# Side-chain choices in a minibinder against a halobacterial output domain

The target was a halobacterial output domain-containing protein from Halobacteriales.

Target sequence: MENSSSRVDGGRGTGQTISKTFDWSETPPSVAVVRLLSVATNADPTEVEPLAETVDPDALDRLVPSMDAESHLEFTHCCLSIVLYGDGRAAVESEDC

Starting minibinder: PPAKIYADAIAVILSYRKEGDKFLSFILADGDKGYTINIGINDKEKFRKKLKEKIKGVDISKITPAEFAKIIEEVQQ

Computed backbone of the complex, before any changes:
Amino acid sequence: MENSSSRVDGGRGTGQTISKTFDWSETPPSVAVVRLLSVATNADPTEVEPLAETVDPDALDRLVPSMDAESHLEFTHCCLSIVLYGDGRAAVESEDC
Amino acid sequence: PPAKIYADAIAVILSYRKEGDKFLSFILADGDKGYTINIGINDKEKFRKKLKEKIKGVDISKITPAEFAKIIEEVQQ
């Protein structure tokens, strides 16, 4: 339970927007995404659909920390919109499937 | 350096496997410029094949912002 929801600032409203700021030097983007997905879906991290089914996690971990603070990457994983910024900001939001 | 960032962006694009009508959207800054890339998943097989053809013989670790934008534009024609 070390990845409990108590570390998330965004709260859980209808619409399911969850956000948190990470330190990419401590937490790789791929790990951050899994943590946010676990919170957003109220699921154990082992039950979250593997990120590798959507994108190469190693490529993600190289790209995102290298981006400028204003740059971001947005993609969809399992009906969730995921946004990652170079400065550590990350957000997950539900979308229609 | 920008070239490494674009090579990693290509790796993300080539590995994107989500089925259905989904988009990848990127904003990559280069100095005072940003690039936005939107990719429709319905064209995934065609897009990936064209991208691989366009980067054949290209040292993707050295792609400039202009080269990256041109490659993506040509793939989407």

All structures and changes in binding described here were predicted, not measured.

## The helix and the target's L63 surface

Candidate 1 carried D8V+S25L. In the binder's helix, D8 lay against target R62 and L63 and formed a salt bridge with R62. In its strand, S25 shared a backbone hydrogen bond with target E74. The pair was strongly disfavored by the calculation relative to the start. No reliable complex emerged. Losing the salt bridge may have mattered, but neither substitution was tested alone.

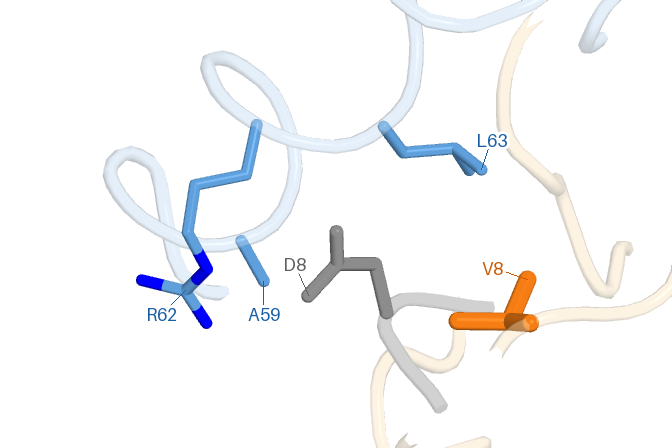
D8V laid onto the earlier pose near target A59, R62 and L63, with the old side chain gray, the new one orange and target residues blue. These views use one predicted model apiece and draw its polar contacts as dashes; only those that persist from model to model count as bonds in the text.

Candidate 2 made I5Y, at a helix position that touched target S66. It scored above the start and became the current lead. The tyrosine rested on target L63 and M67, suggesting that a broad ring covered this nonpolar patch better than isoleucine did.

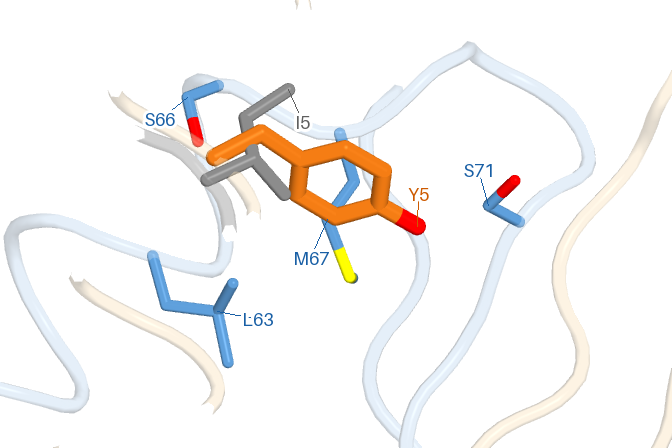
I5Y beside target L63, S66, M67 and S71.

## The helix and the adjoining loop

Candidate 3 introduced E19L into the binder's loop, where the glutamate had no consistent target partner. The substitution was predicted to be very harmful. The binder could no longer be placed with confidence, a result the current lead's contacts did not explain.

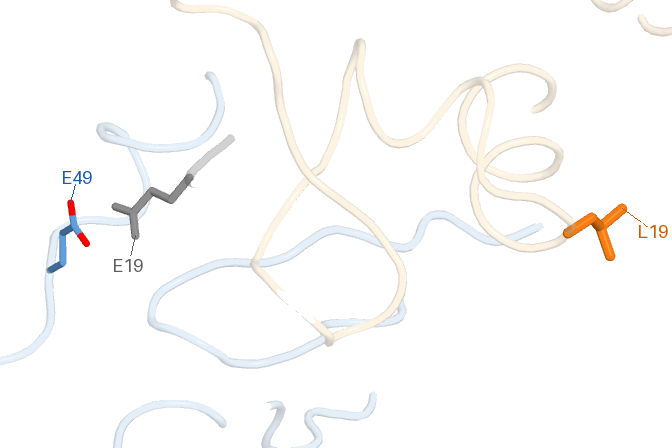
E19L superimposed on the earlier pose, with target E49.

Candidate 4 combined Y5E+S15Y+F23G. Binder Y5 had covered target L63 and M67, S15 had hydrogen-bonded to the backbone of target D56, and F23 had grazed target E74 and F75. It scored far below the current lead and gave no dependable pose. A charge on the nonpolar patch or a bulky ring in place of serine could each have contributed.

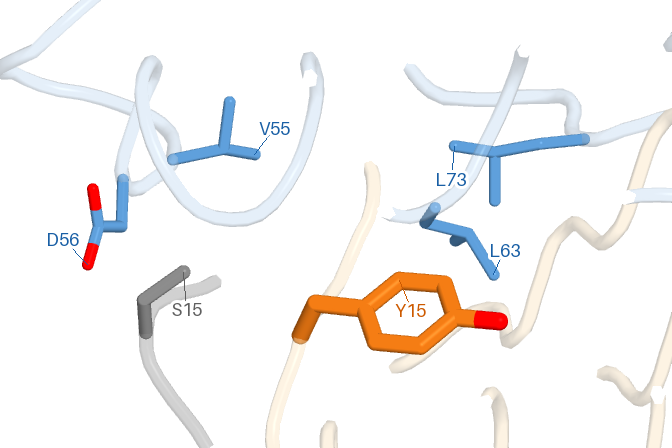
S15Y laid onto the earlier pose among target V55, D56, L63 and L73.

Candidate 5 was A9D+A11K+R17M. Binder A9 had sat against target L63, while A11 only brushed target A59 and R62. Binder R17 had contacted target E53 and T54, pairing its backbone with the latter. The calculation strongly disfavored the set, and the binding arrangement was uncertain. Possible costs included a carboxylate against leucine and a lysine near the target's positive R62.

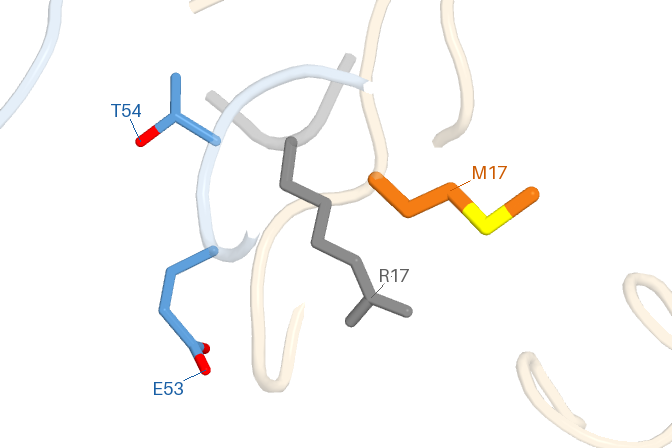
R17M with target E53 and T54.

Candidate 6, D8E+R17N, altered both the salt-bridge partner of target R62 and the arginine lying along target E53 and T54. It fell far below the current lead, with no trustworthy pose. Keeping the negative charge at binder position 8 was therefore insufficient here. The acid's length may have mattered, or asparagine may have been too short to replace arginine.

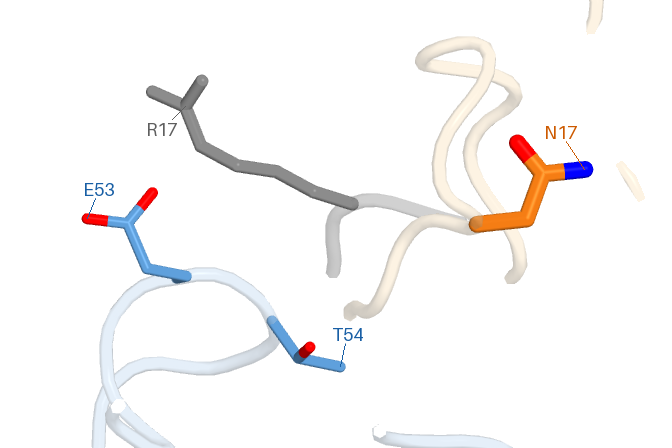
R17N overlaid on the earlier pose beside target E53 and T54.

Candidate 7 made only A11M, at the alanine that skimmed target A59 and R62. This was predicted to be very harmful. Methionine made equally slight contact, but the binder shifted. Its L24 left target L73 and F75, and its S25 lost the backbone bond to target E74. A long side chain on the helix apparently disturbed the seating of the strand.

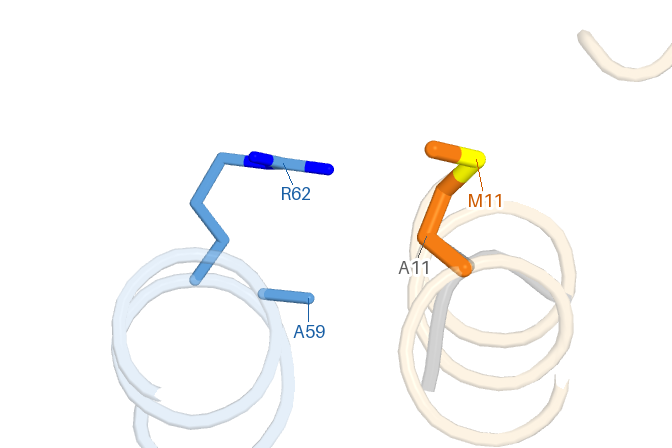
A11M next to target A59 and R62.

Candidate 8 carried A11D+Y16M+F26M. Binder A11 lay at the edge of target A59 and R62. Binder Y16 had touched target T54, V55 and F75 and hydrogen-bonded to the T76 backbone, while binder F26 had met target L63 and L73. The combination scored below the current lead. Binder D11 gained a salt bridge to target R62, and binder G31 a backbone hydrogen bond to target D68. Binder M26 kept both partners, but M16 lost target F75 and T76, which may have outweighed the gains.

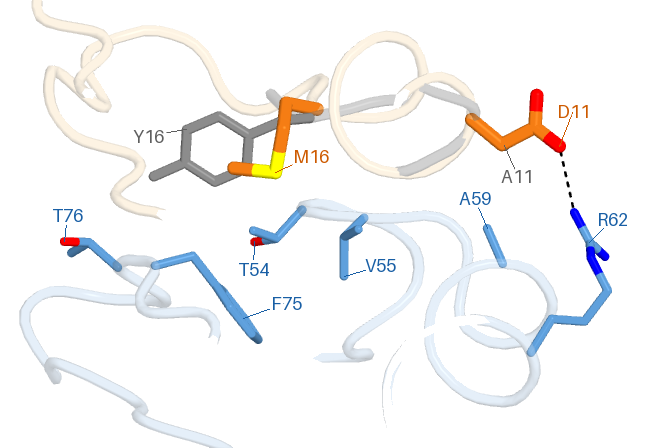
Y16M and A11D with target T54, V55, A59, R62, F75 and T76.

## The paired strands

Candidate 9, F23G+F26P, replaced one binder ring that grazed target E74 and F75 and another that lay on target L63 and L73. It was heavily disfavored by the calculation. Binder P26 reached only target L73, binder L24 lost target F75, and binder K4 approached the like-charged target R62. Proline lacks a backbone NH and probably distorted the strand, although glycine may also have loosened the preceding loop.

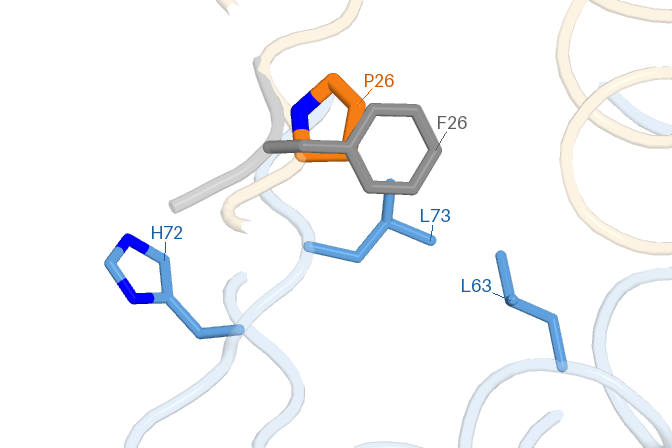
F26P facing target L63, H72 and L73.

Candidate 10 combined Y5I+E19N+I27T. Binder Y5 had covered target L63 and M67, and binder E19 had no regular partner. Binder I27 had met target H72 through both side chain and backbone. Together the substitutions were predicted to be harmful. Binder T27 added a hydrogen bond to target H72, N19 stayed unpartnered, and I5 retained the tyrosine's neighbors. Removing the ring was a plausible cost, given candidate 2.

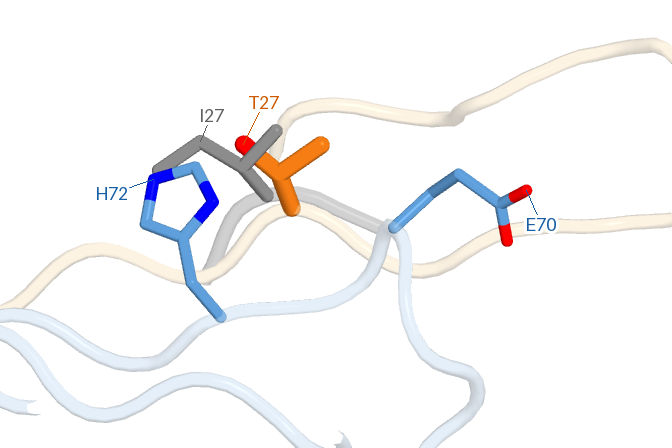
I27T near target E70 and H72.

Candidate 11 was S25K+I27V. Binder S25 and I27 paired their backbones with target E74 and H72, respectively, and the isoleucine also leaned on that histidine. The calculation favored the pair, which joined I5Y in the current lead. The lysine kept the backbone bond while adding packing and a salt bridge with target E74, and the valine preserved the existing contacts. The charge pairing was the likelier benefit, though it was not isolated.

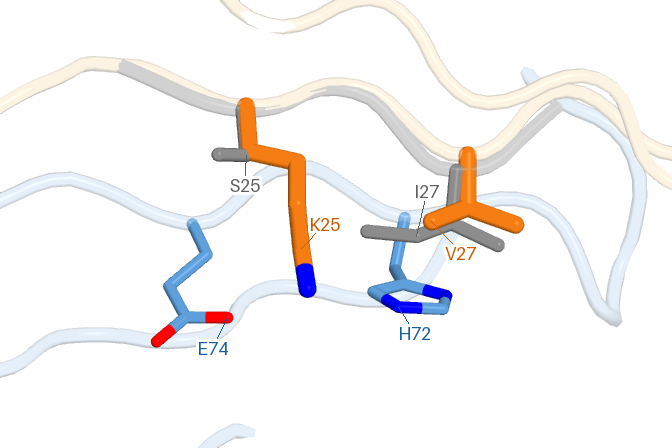
S25K and I27V opposite target E74 and H72.

Candidate 12 placed F23P just before the binder's strand, where phenylalanine lightly touched target E74, F75 and T76. It was predicted to be harmless, scoring about level, and was not kept. Proline brushed only target E74. Binder K22 and F26 gained packing on target E95 and M67, respectively, while binder S15 lost target V55. The ring seemed dispensable at this loop position.

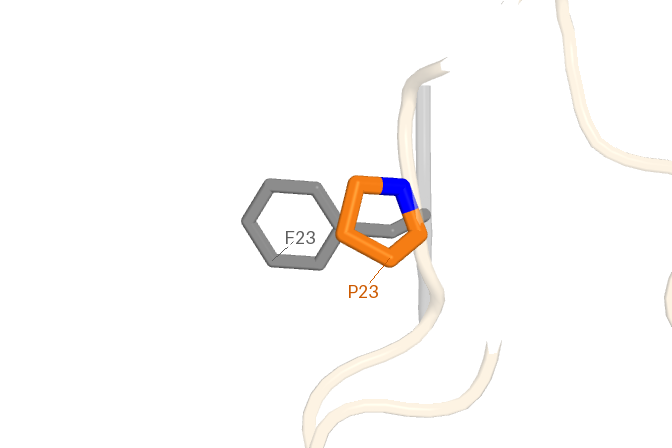
F23P, with no target residue near enough to be drawn.

## The meeting of helix and strand

Candidate 13 carried K4E+F26L+G40I. Of these binder residues, only F26 had steady contacts, with target L63 and L73. It scored above the current lead, and all three substitutions were carried forward. Binder L26 touched only target L73, which binder V12 now reached as well, while E4 and I40 made no lasting contact. Repacking, less positive charge near target R62 or an effect on the binder's fold might have helped, but the contacts did not settle which.

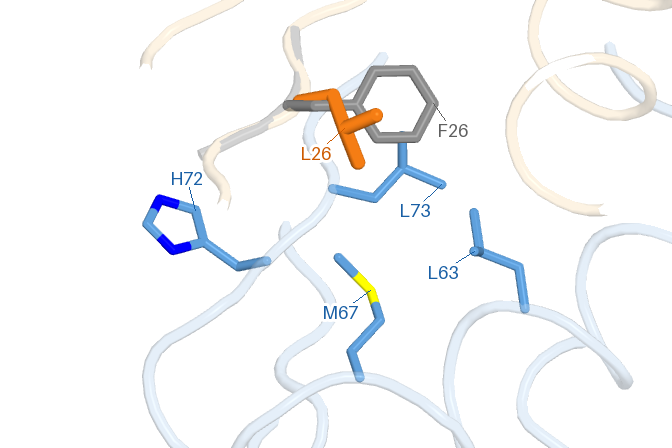
F26L among target L63, M67, H72 and L73.

Candidate 14 made V12Y+K25E. Binder V12 had nestled against target A59, L63 and L73, and binder K25 had formed the salt bridge with target E74. The prediction was one of severe harm. Tyrosine additionally reached target V55 and L60, but binder P2, D8 and S15 each lost a packing contact, and glutamate faced the target's negative E74. Crowding by the ring and charge repulsion were both plausible causes.

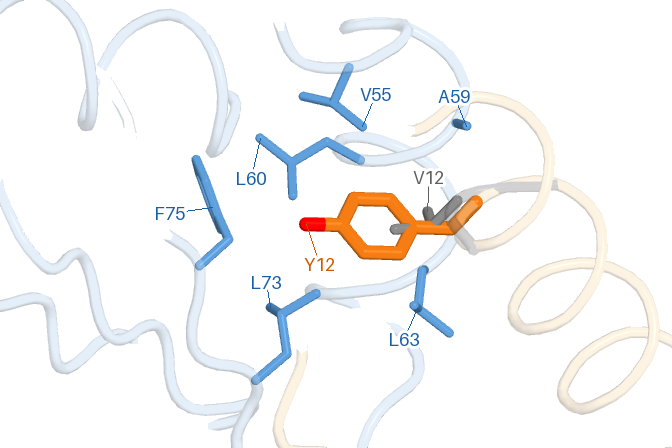
V12Y surrounded by target V55, A59, L60, L63, L73 and F75.

Candidate 15, K25N+A29S, changed the lysine paired with target E74 and the alanine whose backbone bonded to target S71. It scored far below the current lead. Both backbone bonds survived, and asparagine hydrogen-bonded to target E74, but the lysine's packing and salt bridge were gone. A neutral hydrogen bond was probably a poor replacement, though a cost from serine could not be excluded.

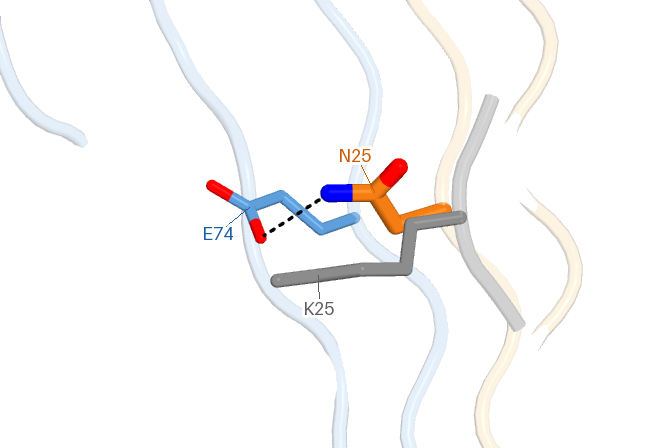
K25N across from target E74.

## The patch around target S66 and M67

Candidate 16 made Y5S, replacing the ring that lay across target L63, S66 and M67. It was disfavored by the calculation. Serine made a backbone hydrogen bond with target S66 but none of the ring's packing, and binder V12 lost target L73. This single substitution suggested that nonpolar coverage was worth more here than a polar contact.

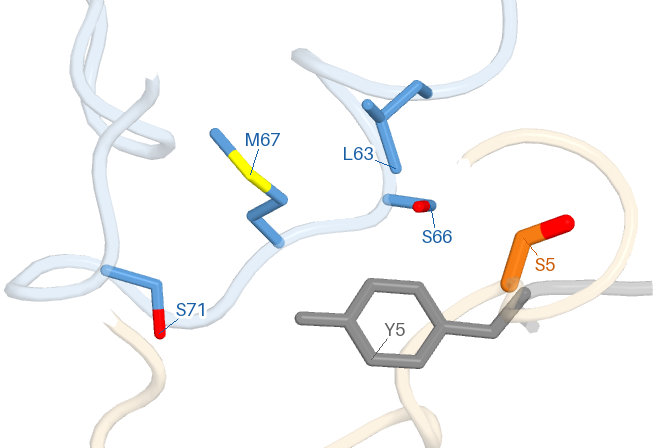
Y5S with target L63, S66, M67 and S71.

Candidate 17 was Y5T+L24P. Binder Y5 had covered that same patch, and binder L24 had rested on target L73. The pair was predicted to be very harmful. Threonine hydrogen-bonded to target S66, and proline only grazed target E74 and F75. Binder L26 and L28 picked up contacts, while P2, A9 and S15 lost some. A proline within the strand probably compounded the loss of the ring.

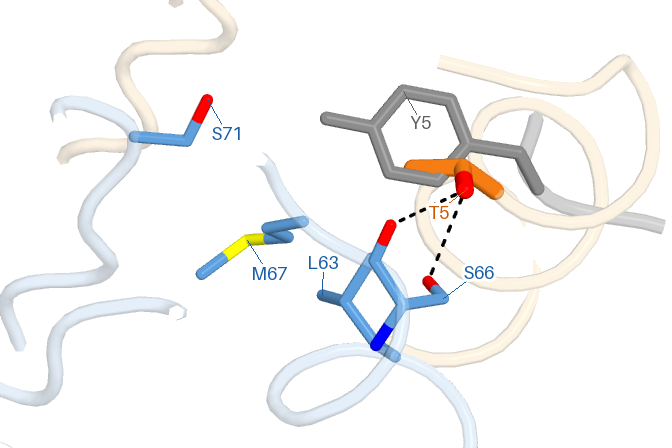
Y5T beside target L63, S66, M67 and S71.

## The whole interface

The best design was candidate 13, which differed from the start by K4E+I5Y+S25K+F26L+I27V+G40I. It scored far above the start, and its interface was predicted with confidence.

Final minibinder: PPAEYYADAIAVILSYRKEGDKFLKLVLADGDKGYTINIIINDKEKFRKKLKEKIKGVDISKITPAEFAKIIEEVQQ

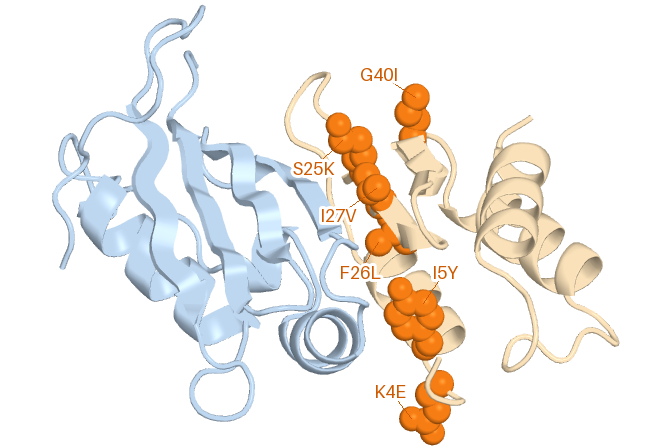
The final complex, with the target pale blue, the binder pale orange and side chains that differ from the start as orange spheres.

On the binder's helix, the predictions favored a large aromatic side chain at position 5, covering target L63, S66 and M67, and a small one at position 11. They also favored keeping binder D8 opposite target R62, with compact, nonpolar A9 and V12 beside it, though these three were changed only in combinations.

In the binder's loop, the favored design kept S15, Y16 and R17, each hydrogen-bonded to the target's backbone, and K22, paired with target E95. In the final model, binder E19 touched target T76 and H77 and bonded to the backbone of target C78 and C79, a possible reason why leucine had fared so poorly there.

Along the binder's strand, the predictions favored intact backbone pairing with target H72 and E74, a positive side chain at position 25, and nonpolar residues at 24 and 26 against target L73. The features to avoid, as seen in disfavored candidates, were proline within that strand, added bulk at binder positions 11, 12 or 15, a small polar or acidic residue at 5, and a negative charge facing target E74.